# Minibinder substitutions against a Leptospira PF08786 domain protein

The target is a PF08786 domain protein from Leptospira, possibly one domain of a longer chain. Its site spans hydrophobic strand residues, loops bearing acidic side chains, and a helical patch.

Target sequence: MVIPAHWVHMVIEGIPAFFEENGSGALQVYAFENKSGNYDLGEELKRYLKTHEIDFEEDKIASFENEEGNKIMACEFVKGERFWMVYMIANRKRMTLFTYNSDEMPPNYLVSELSTVISSIRFF

Starting 82-residue minibinder: NNNLTLEELVERPFAGLKEVVEDLVNAKVSKEEKKRRLKRLIKVLKARGGDNKILRRFLRKVEGSDEMLEKVIEELREFVSQ

Co-folded model of the target and the binder:
Amino acid sequence: MVIPAHWVHMVIEGIPAFFEENGSGALQVYAFENKSGNYDLGEELKRYLKTHEIDFEEDKIASFENEEGNKIMACEFVKGERFWMVYMIANRKRMTLFTYNSDEMPPNYLVSELSTVISSIRFF
Amino acid sequence: NNNLTLEELVERPFAGLKEVVEDLVNAKVSKEEKKRRLKRLIKVLKARGGDNKILRRFLRKVEGSDEMLEKVIEELREFVSQ
């Protein structure tokens, strides 16, 4: 995973957080493994959104692949006066959840940096 | 069965932060360094879904007066101790 050099990195209970010192937002990365089967991204994202009281609406969910061919599902919402971006990336038994939220919509340069980080994930 | 970890993380958004706040309370570092660490912790709490209104208030208190630093750290300790 490729992280911009100026981002601060904190790890709490194995969960890394990355952020610009002077920004309002933070990216968090959660890694999961399903020992008994494959991940269903639609069901996992629906379950996650329910915990935030956000409805899963297929026409508001982006689905695509990274350069490695891994499936990605993404959405954005506003909660608690903060802008949220959520990405779930899975291959067979592994899933990574990226969450980013901030007081304001991230500027274009930060959206580009986030896209690069998320697209750079390597499982294999 | 193997998906309990995701649900556990969502149910306990502040997991591990109690220890980090306790370390901050007991840290033998400059007031400037404590303030920097406090601001970083608040940013993580907001990112984990902590009440933005309450956490923004903590930031305003510490930015308004260095004398409030230790009081805000104590309030943060109580905030994460649910």
């Amino acid at each position: 995973m490729v992280i911009p050099a100026h981002w601060v990195h904190m790890v709490i209970e194995g969960i890394p957080a990355f952020f610009e010192e002077n920004g309002s937002g933070a990216l968090q990365v959660y890694a999961f493994e399903n020992k008994s089967g494959n991940y269903d991204l639609g069901e996992e994202l629906k379950r996650y959104l329910k915990t935030h009281e956000i409805d899963f609406e297929e026409d508001k969910i982006a689905s695509f692949e990274n350069e490695e061919g891994n499936k990605i599902m993404a959405c954005e919402f506003v909660k608690g006066e903060r802008f949220w971006m959520v990405y779930m990336i899975a291959n067979r038994k592994r899933m990574t959840l990226f969450t980013y939220n901030s007081d304001e919509m991230p500027p274009n340069y930060l959206v580009s940096e986030l896209s690069t980080v998320i697209s750079s994930i390597r499982f294999f | 069965n193997n998906n309990l970890t995701l649900e556990e993380l969502v149910e306990r958004p502040f997991a591990g932060l109690k220890e980090v706040v306790e370390d901050l309370v007991n840290a033998k570092v400059s007031k400037e360094e404590k303030k920097r660490r406090l601001k970083r912790l608040i940013k993580v709490l907001k990112a984990r879904g902590g009440d933005n209104k309450i956490l923004r208030r903590f930031l305003r208190k510490v930015e308004g007066s260095d004398e409030m630093l230790e009081k805000v750290i104590e309030e943060l300790r109580e905030f994460v101790s649910q």

All structures and outcomes here are computed predictions, untested by experiment. Each mutant is made from, and compared with, the incumbent, the best design so far. Residues belong to the binder unless labelled as the target's.

## Leu17 to Phe

Leu17, in helix 2, rests against target Ile12. With Phe in its place, predicted binding rises sharply, and this mutant becomes the incumbent. Phe17 keeps that contact, while Ala15, Leu41 and Val44 now meet target Glu13, Met10 and Ala17, respectively. The larger ring may settle the binder against the strands.

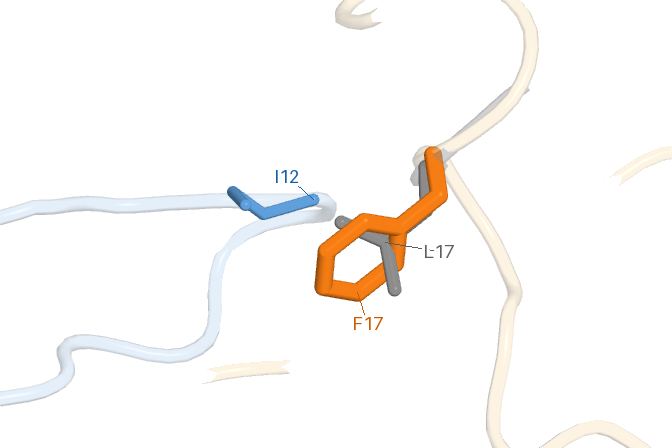
Leu17 to Phe beside target Ile12, with the old side chain gray, the new orange and target residues blue. Throughout, dashed lines are the polar contacts of just the one model drawn; some don't hold up in repeat predictions, and the text doesn't count them.

## Ala47 to Gly

In helix 3, the Ala47 backbone hydrogen-bonds to target Gln28 and Asn101. When Gly is introduced, modelled binding declines. The bond to target Gln28 shifts to Val44, and Asn52 loses its bond to target Gly80. Glycine's flexibility may loosen the helix.

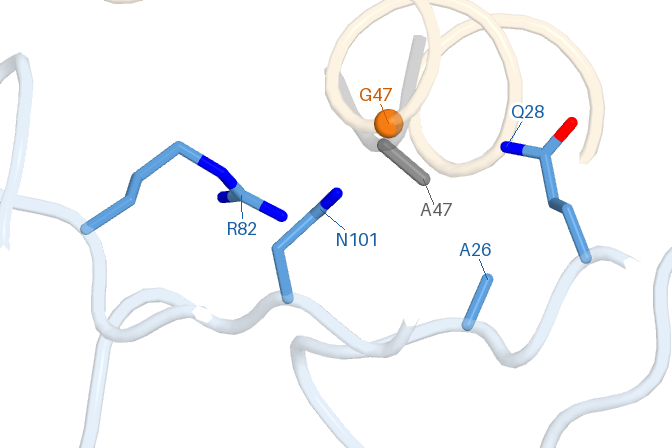
Ala47 to Gly near target Gln28 and Asn101.

## Arg36 to Asn, Lys43 to Glu, Arg56 to Lys

Arg36 grazes target Glu21, Lys43 hydrogen-bonds to the backbone of target Glu20, Glu21 and Gly23, and Arg56 pairs with target Glu81. Modelling suggests that these substitutions cost much affinity. Glu43 pairs with target Arg82, but the earlier bonds disappear. A carboxylate probably cannot replace lysine beside backbone carbonyls, though the blame may be shared.

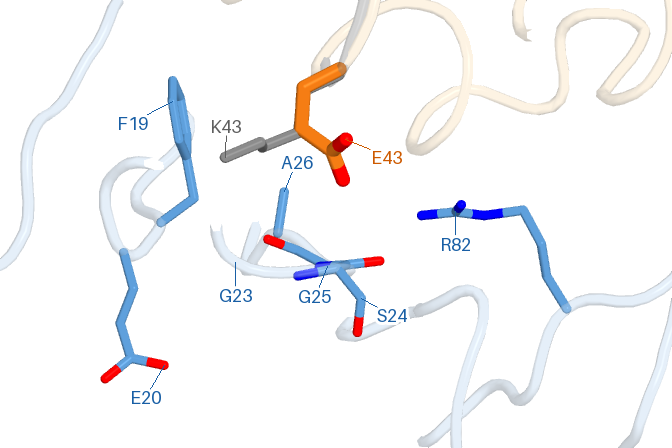
Lys43 to Glu near target Glu20, Gly23 and Arg82.

## Asn2 to Tyr, Leu6 to Phe, Arg48 to Trp

Asn2 hydrogen-bonds to target Ala31, Leu6 touches target Phe32, and Arg48 bonds to target Ile12 and Gln28. With the aromatics in place, predicted binding falls steeply. Phe6 reaches more surface, but Tyr2 disengages, and Phe17 and Val20 leave target Ile12. The added bulk may displace helix 2.

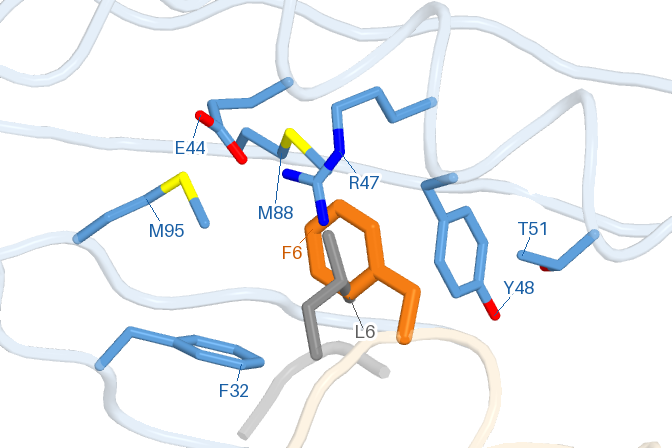
Leu6 to Phe near target Phe32, Tyr48 and Met88.

## Leu6 to Ile, Arg60 to Glu, Lys61 to Glu

Leu6, in helix 1, touches target Phe32; Arg60 and Lys61, in helix 4, make no lasting contact. When these substitutions are introduced, computed binding holds steady, and the incumbent stays. Ile6 meets target Phe32 and Tyr48, while both glutamates remain outside the interface, which probably explains the tolerance.

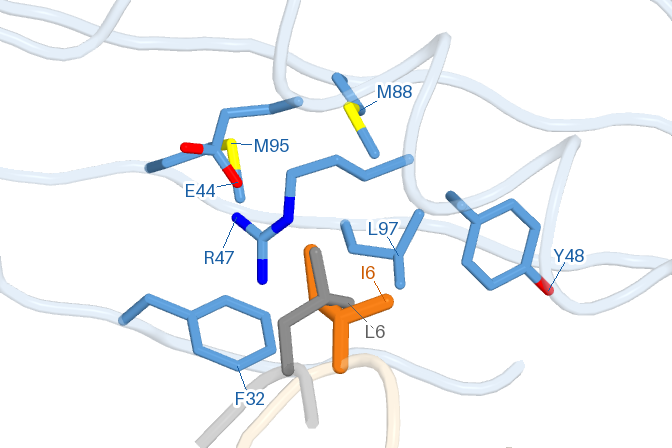
Leu6 to Ile near target Phe32 and Tyr48.

## Arg40 to Lys, Leu41 to Tyr, Arg48 to Glu

Along helix 3, Arg40 pairs with target Glu21, Leu41 touches target Met10, and Arg48 bonds to target Ile12 and Gln28. Modelling suggests a large loss of affinity upon these substitutions. No reliable bound arrangement emerges, so contacts cannot explain the result.

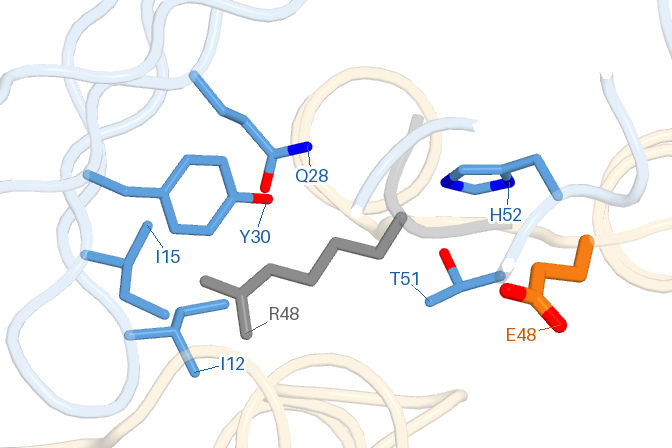
Arg48 to Glu, overlaid on the incumbent's pose, near target Ile12 and Gln28.

## Val20 to Glu, Ala47 to Gly, Leu69 to Val

Val20 touches target Ile12, Ala47 bonds to target Gln28 and Asn101, and Leu69, in helix 5, lies outside the interface. With these substitutions in place, predicted binding rises, and all are carried forward. Glu20 still touches target Ile12, and Val44 takes over the bond to target Gln28. Since Gly47 alone is unfavorable, the gain presumably involves its companions, though contacts do not show how.

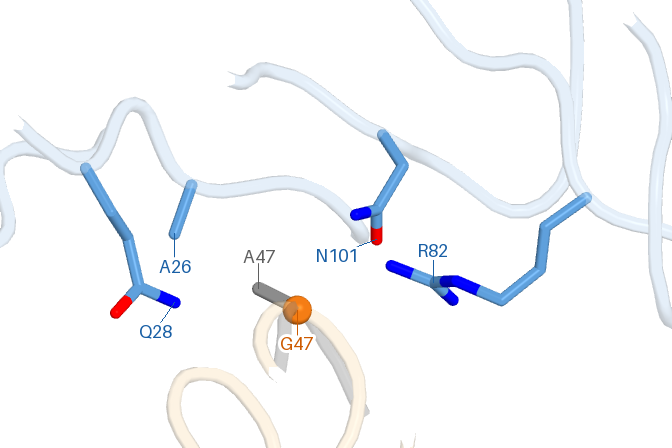
Ala47 to Gly near target Ala26, Gln28 and Asn101.

## Leu45 to Ala

Leu45, in helix 3, has no persistent target partner. When Ala is introduced, modelled binding holds steady, and the incumbent stays. Ala45 also makes no lasting contact, suggesting that the interface needs little from this side chain.

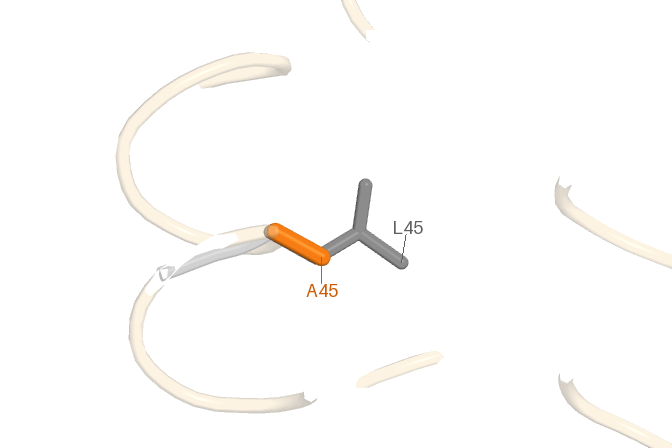
Leu45 to Ala, with no target residue close enough to draw.

## Arg36 to Glu

Arg36, in helix 3, lies against target Glu21. Modelling suggests that, upon substitution to Glu, the binder loses affinity. Two negative charges now sit close together and probably repel.

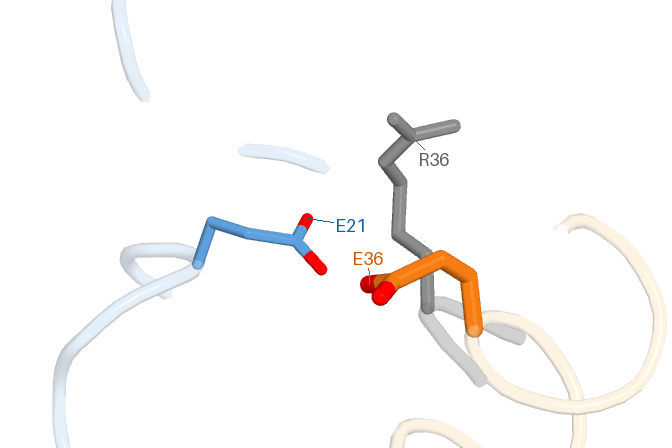
Arg36 to Glu beside target Glu21.

## Arg40 to Leu

Arg40 lies across target Val8, Met10 and Phe19 and forms a salt bridge with target Glu21. With Leu in place, predicted binding falls. Leu40 retains only target Met10 and Phe19, while Arg36 takes up the bridge. Arginine's combination of reach and charge apparently suits this spot better.

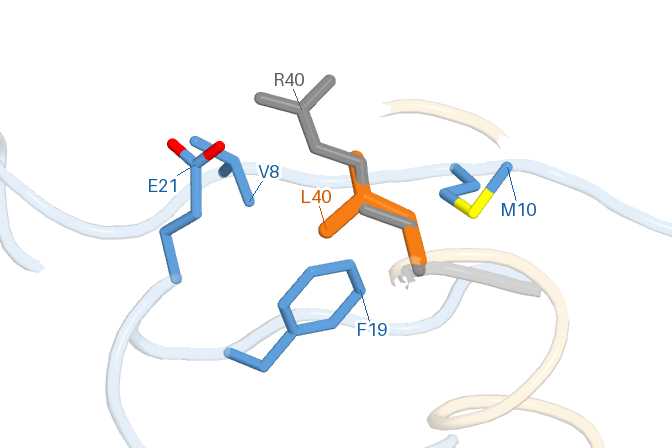
Arg40 to Leu near target Val8, Met10, Phe19 and Glu21.

## Gly16 to Pro, Arg40 to Leu, Asn52 to Asp

Loop residue Gly16 skims target Ile12 and Glu13, Arg40 pairs with target Glu21, and Asn52 touches target Arg82. When these substitutions are introduced, computed binding declines sharply. Pro16 meets target Glu13, Asp52 stays against target Arg82, and Leu40 again lacks the bridge. The loss exceeds that from Leu40 alone, implicating Pro16, Asp52 or both.

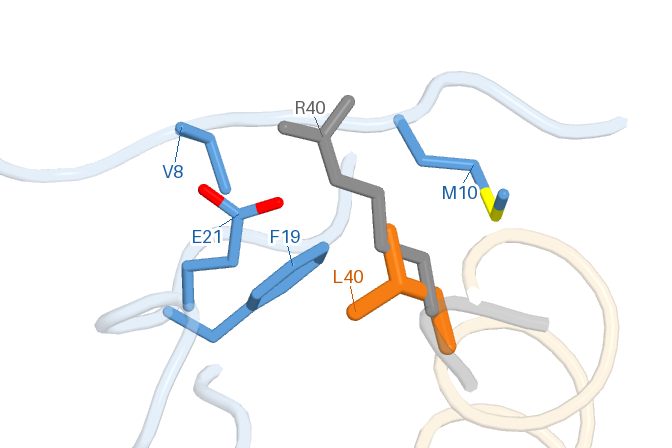
Arg40 to Leu near target Met10, Phe19 and Glu21.

## Glu20 to Lys, Arg40 to Leu, Gly47 to Ala

Glu20 touches target Ile12, Arg40 pairs with target Glu21, and Gly47 bonds to target Asn101. Modelling suggests that the binder loses affinity upon these substitutions. Lys20 keeps its contact and Ala47 regains target Gln28, but Leu40 holds only target Phe19. Losing Arg40 could suffice to explain this.

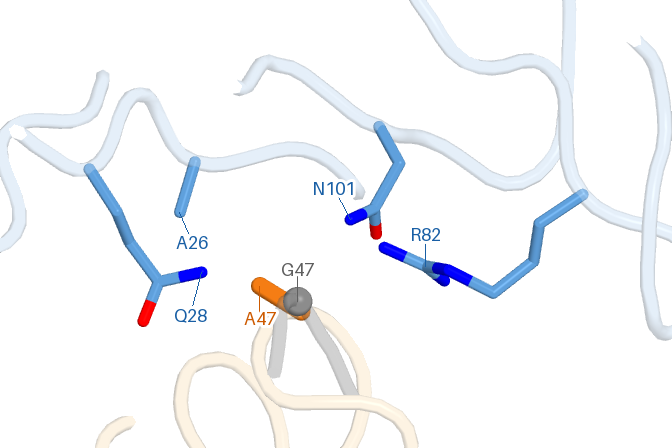
Gly47 to Ala near target Gln28 and Asn101.

## Asn1 to Ser, Leu6 to Val, Lys46 to Ala

Asn1 brushes target Gly14, Leu6 touches target Phe32 and Tyr48, and Lys46 pairs with target Asp103 beside target Arg82. With these substitutions in place, predicted binding falls. Ser1 disengages and Val6 keeps both partners. The lost Lys46 salt bridge plausibly contributes, as does Gly47's lost bond to target Asn101.

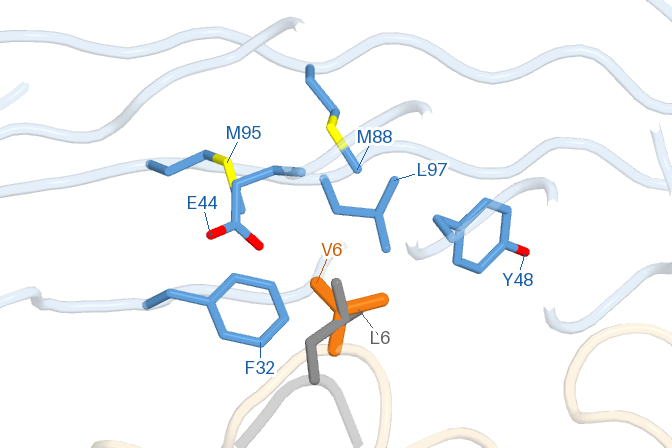
Leu6 to Val near target Phe32 and Tyr48.

## Phe17 to Met, Arg36 to Glu, Val44 to Glu

Phe17 touches target Ile12, Arg36 meets target Glu21, and Val44 nestles among target Ile12, Ala17 and Phe19. When these substitutions are introduced, modelled binding declines steeply. The binder cannot be placed reliably. Burying Glu44 in a nonpolar patch could be costly, but its effect is not isolated.

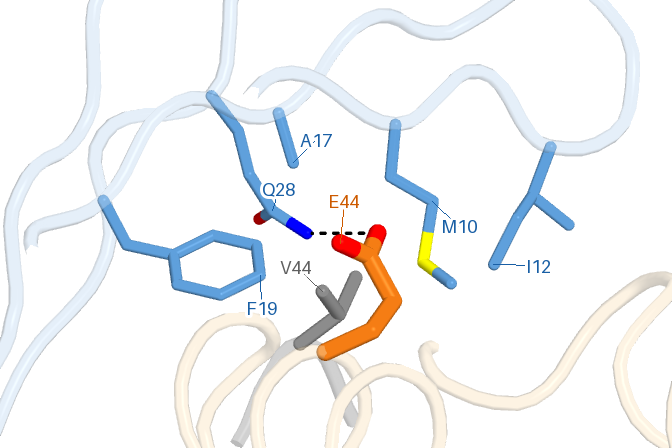
Val44 to Glu near target Ile12, Ala17 and Phe19.

## Arg40 to Pro

Arg40 spans target Val8, Met10, Phe19 and Glu21. Modelling suggests that, upon substitution to Pro, affinity drops. Like leucine, proline gives up target Val8 and the salt bridge, a likely common cause. It may also strain helix 3.

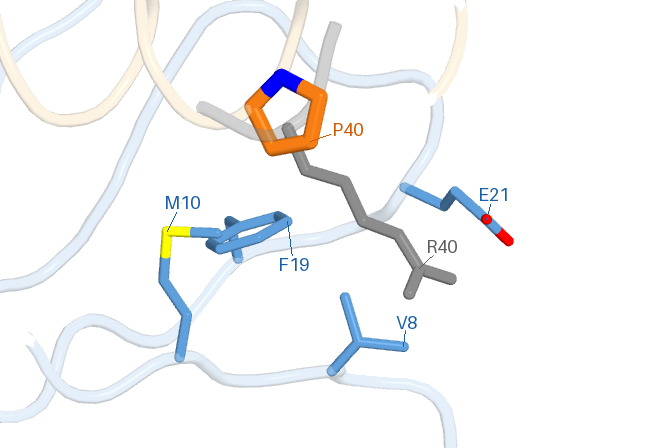
Arg40 to Pro near target Val8, Phe19 and Glu21.

## Leu6 to Ala, Lys43 to Gln, Val44 to Leu

Leu6 touches target Phe32 and Tyr48, Lys43 bonds to the loop around target Glu21, and Val44 covers target Ala17. With these substitutions in place, predicted binding falls sharply. Ala6 keeps its partners, Gln43 trades a bond to target Glu21 for one to target Gly25, and Leu44 adds target Met10. Lost charge and altered packing may both contribute.

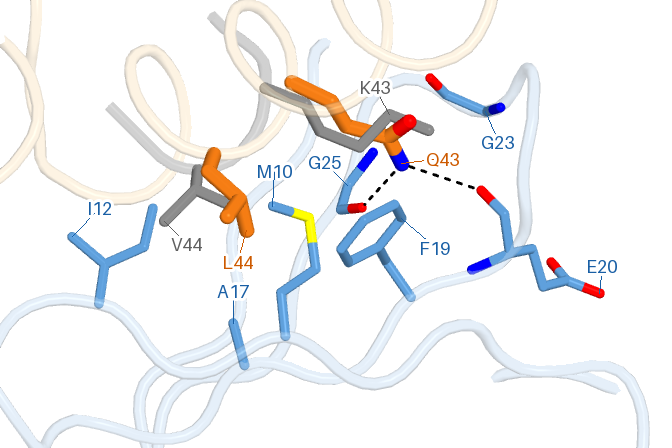
Lys43 to Gln and Val44 to Leu near target Ala17, Phe19 and Gly25.

## Leu9 to Ala, Gly50 to Ala, Ser65 to Asp

Leu9, in helix 1, touches target Tyr30 and Phe32; loop residues Gly50 and Ser65 lack stable target contacts. When these substitutions are introduced, computed binding improves, giving a new incumbent. Ala9 keeps only target Tyr30, while Leu6 gains target Met88 and Glu11 gains target Thr51. The smaller residue may let helix 1 settle closer, though the loop substitutions could help indirectly.

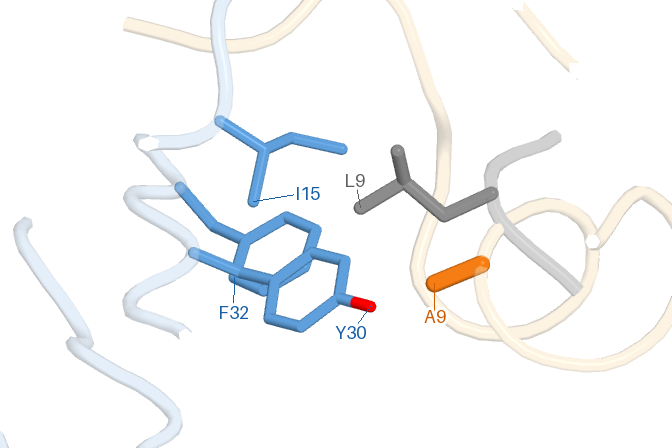
Leu9 to Ala near target Ile15, Tyr30 and Phe32.

## The resulting design

The best design carries Ala9, Phe17, Glu20, Gly47, Ala50, Asp65 and Val69, and is predicted to bind far better than the start.

Final sequence: NNNLTLEEAVERPFAGFKEEVEDLVNAKVSKEEKKRRLKRLIKVLKGRGADNKILRRFLRKVEGDDEMVEKVIEELREFVSQ

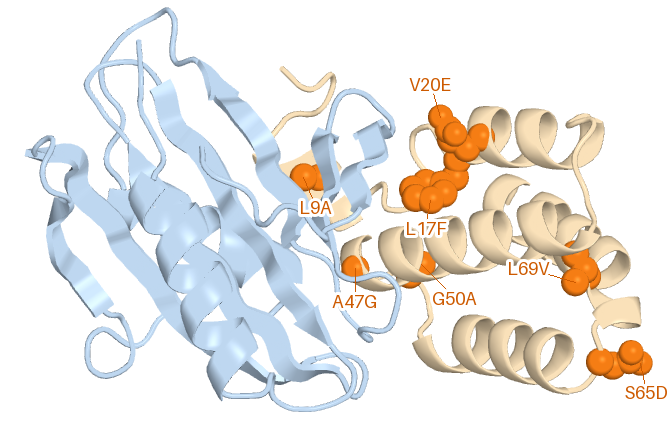
The final complex, with the target pale blue, the binder pale orange and substituted side chains as orange spheres.

## What this target wants

The predictions favor hydrophobic cover for the target's strands: aromatic Phe17 on target Ile12, the only gain traced to a single substitution, and compact Val44 against target Ala17 and Phe19. In helix 1, Leu or Ile at position 6 suits target Phe32 and Tyr48, and position 9 can be small.

Around this core, they favor long, positive side chains: Arg36 and Arg40 by target Glu21, Lys43 at the neighboring loop backbone, Lys46 by target Asp103, and Arg48 by target Gln28. Among these, only positions 36 and 40 are supported by single substitutions.

The predictions discourage Glu36, Leu or Pro at position 40, and Gly47 on its own. Combined mutants also caution against acids at positions 43, 44 and 48, and against adding aromatics together at 2, 6 and 48.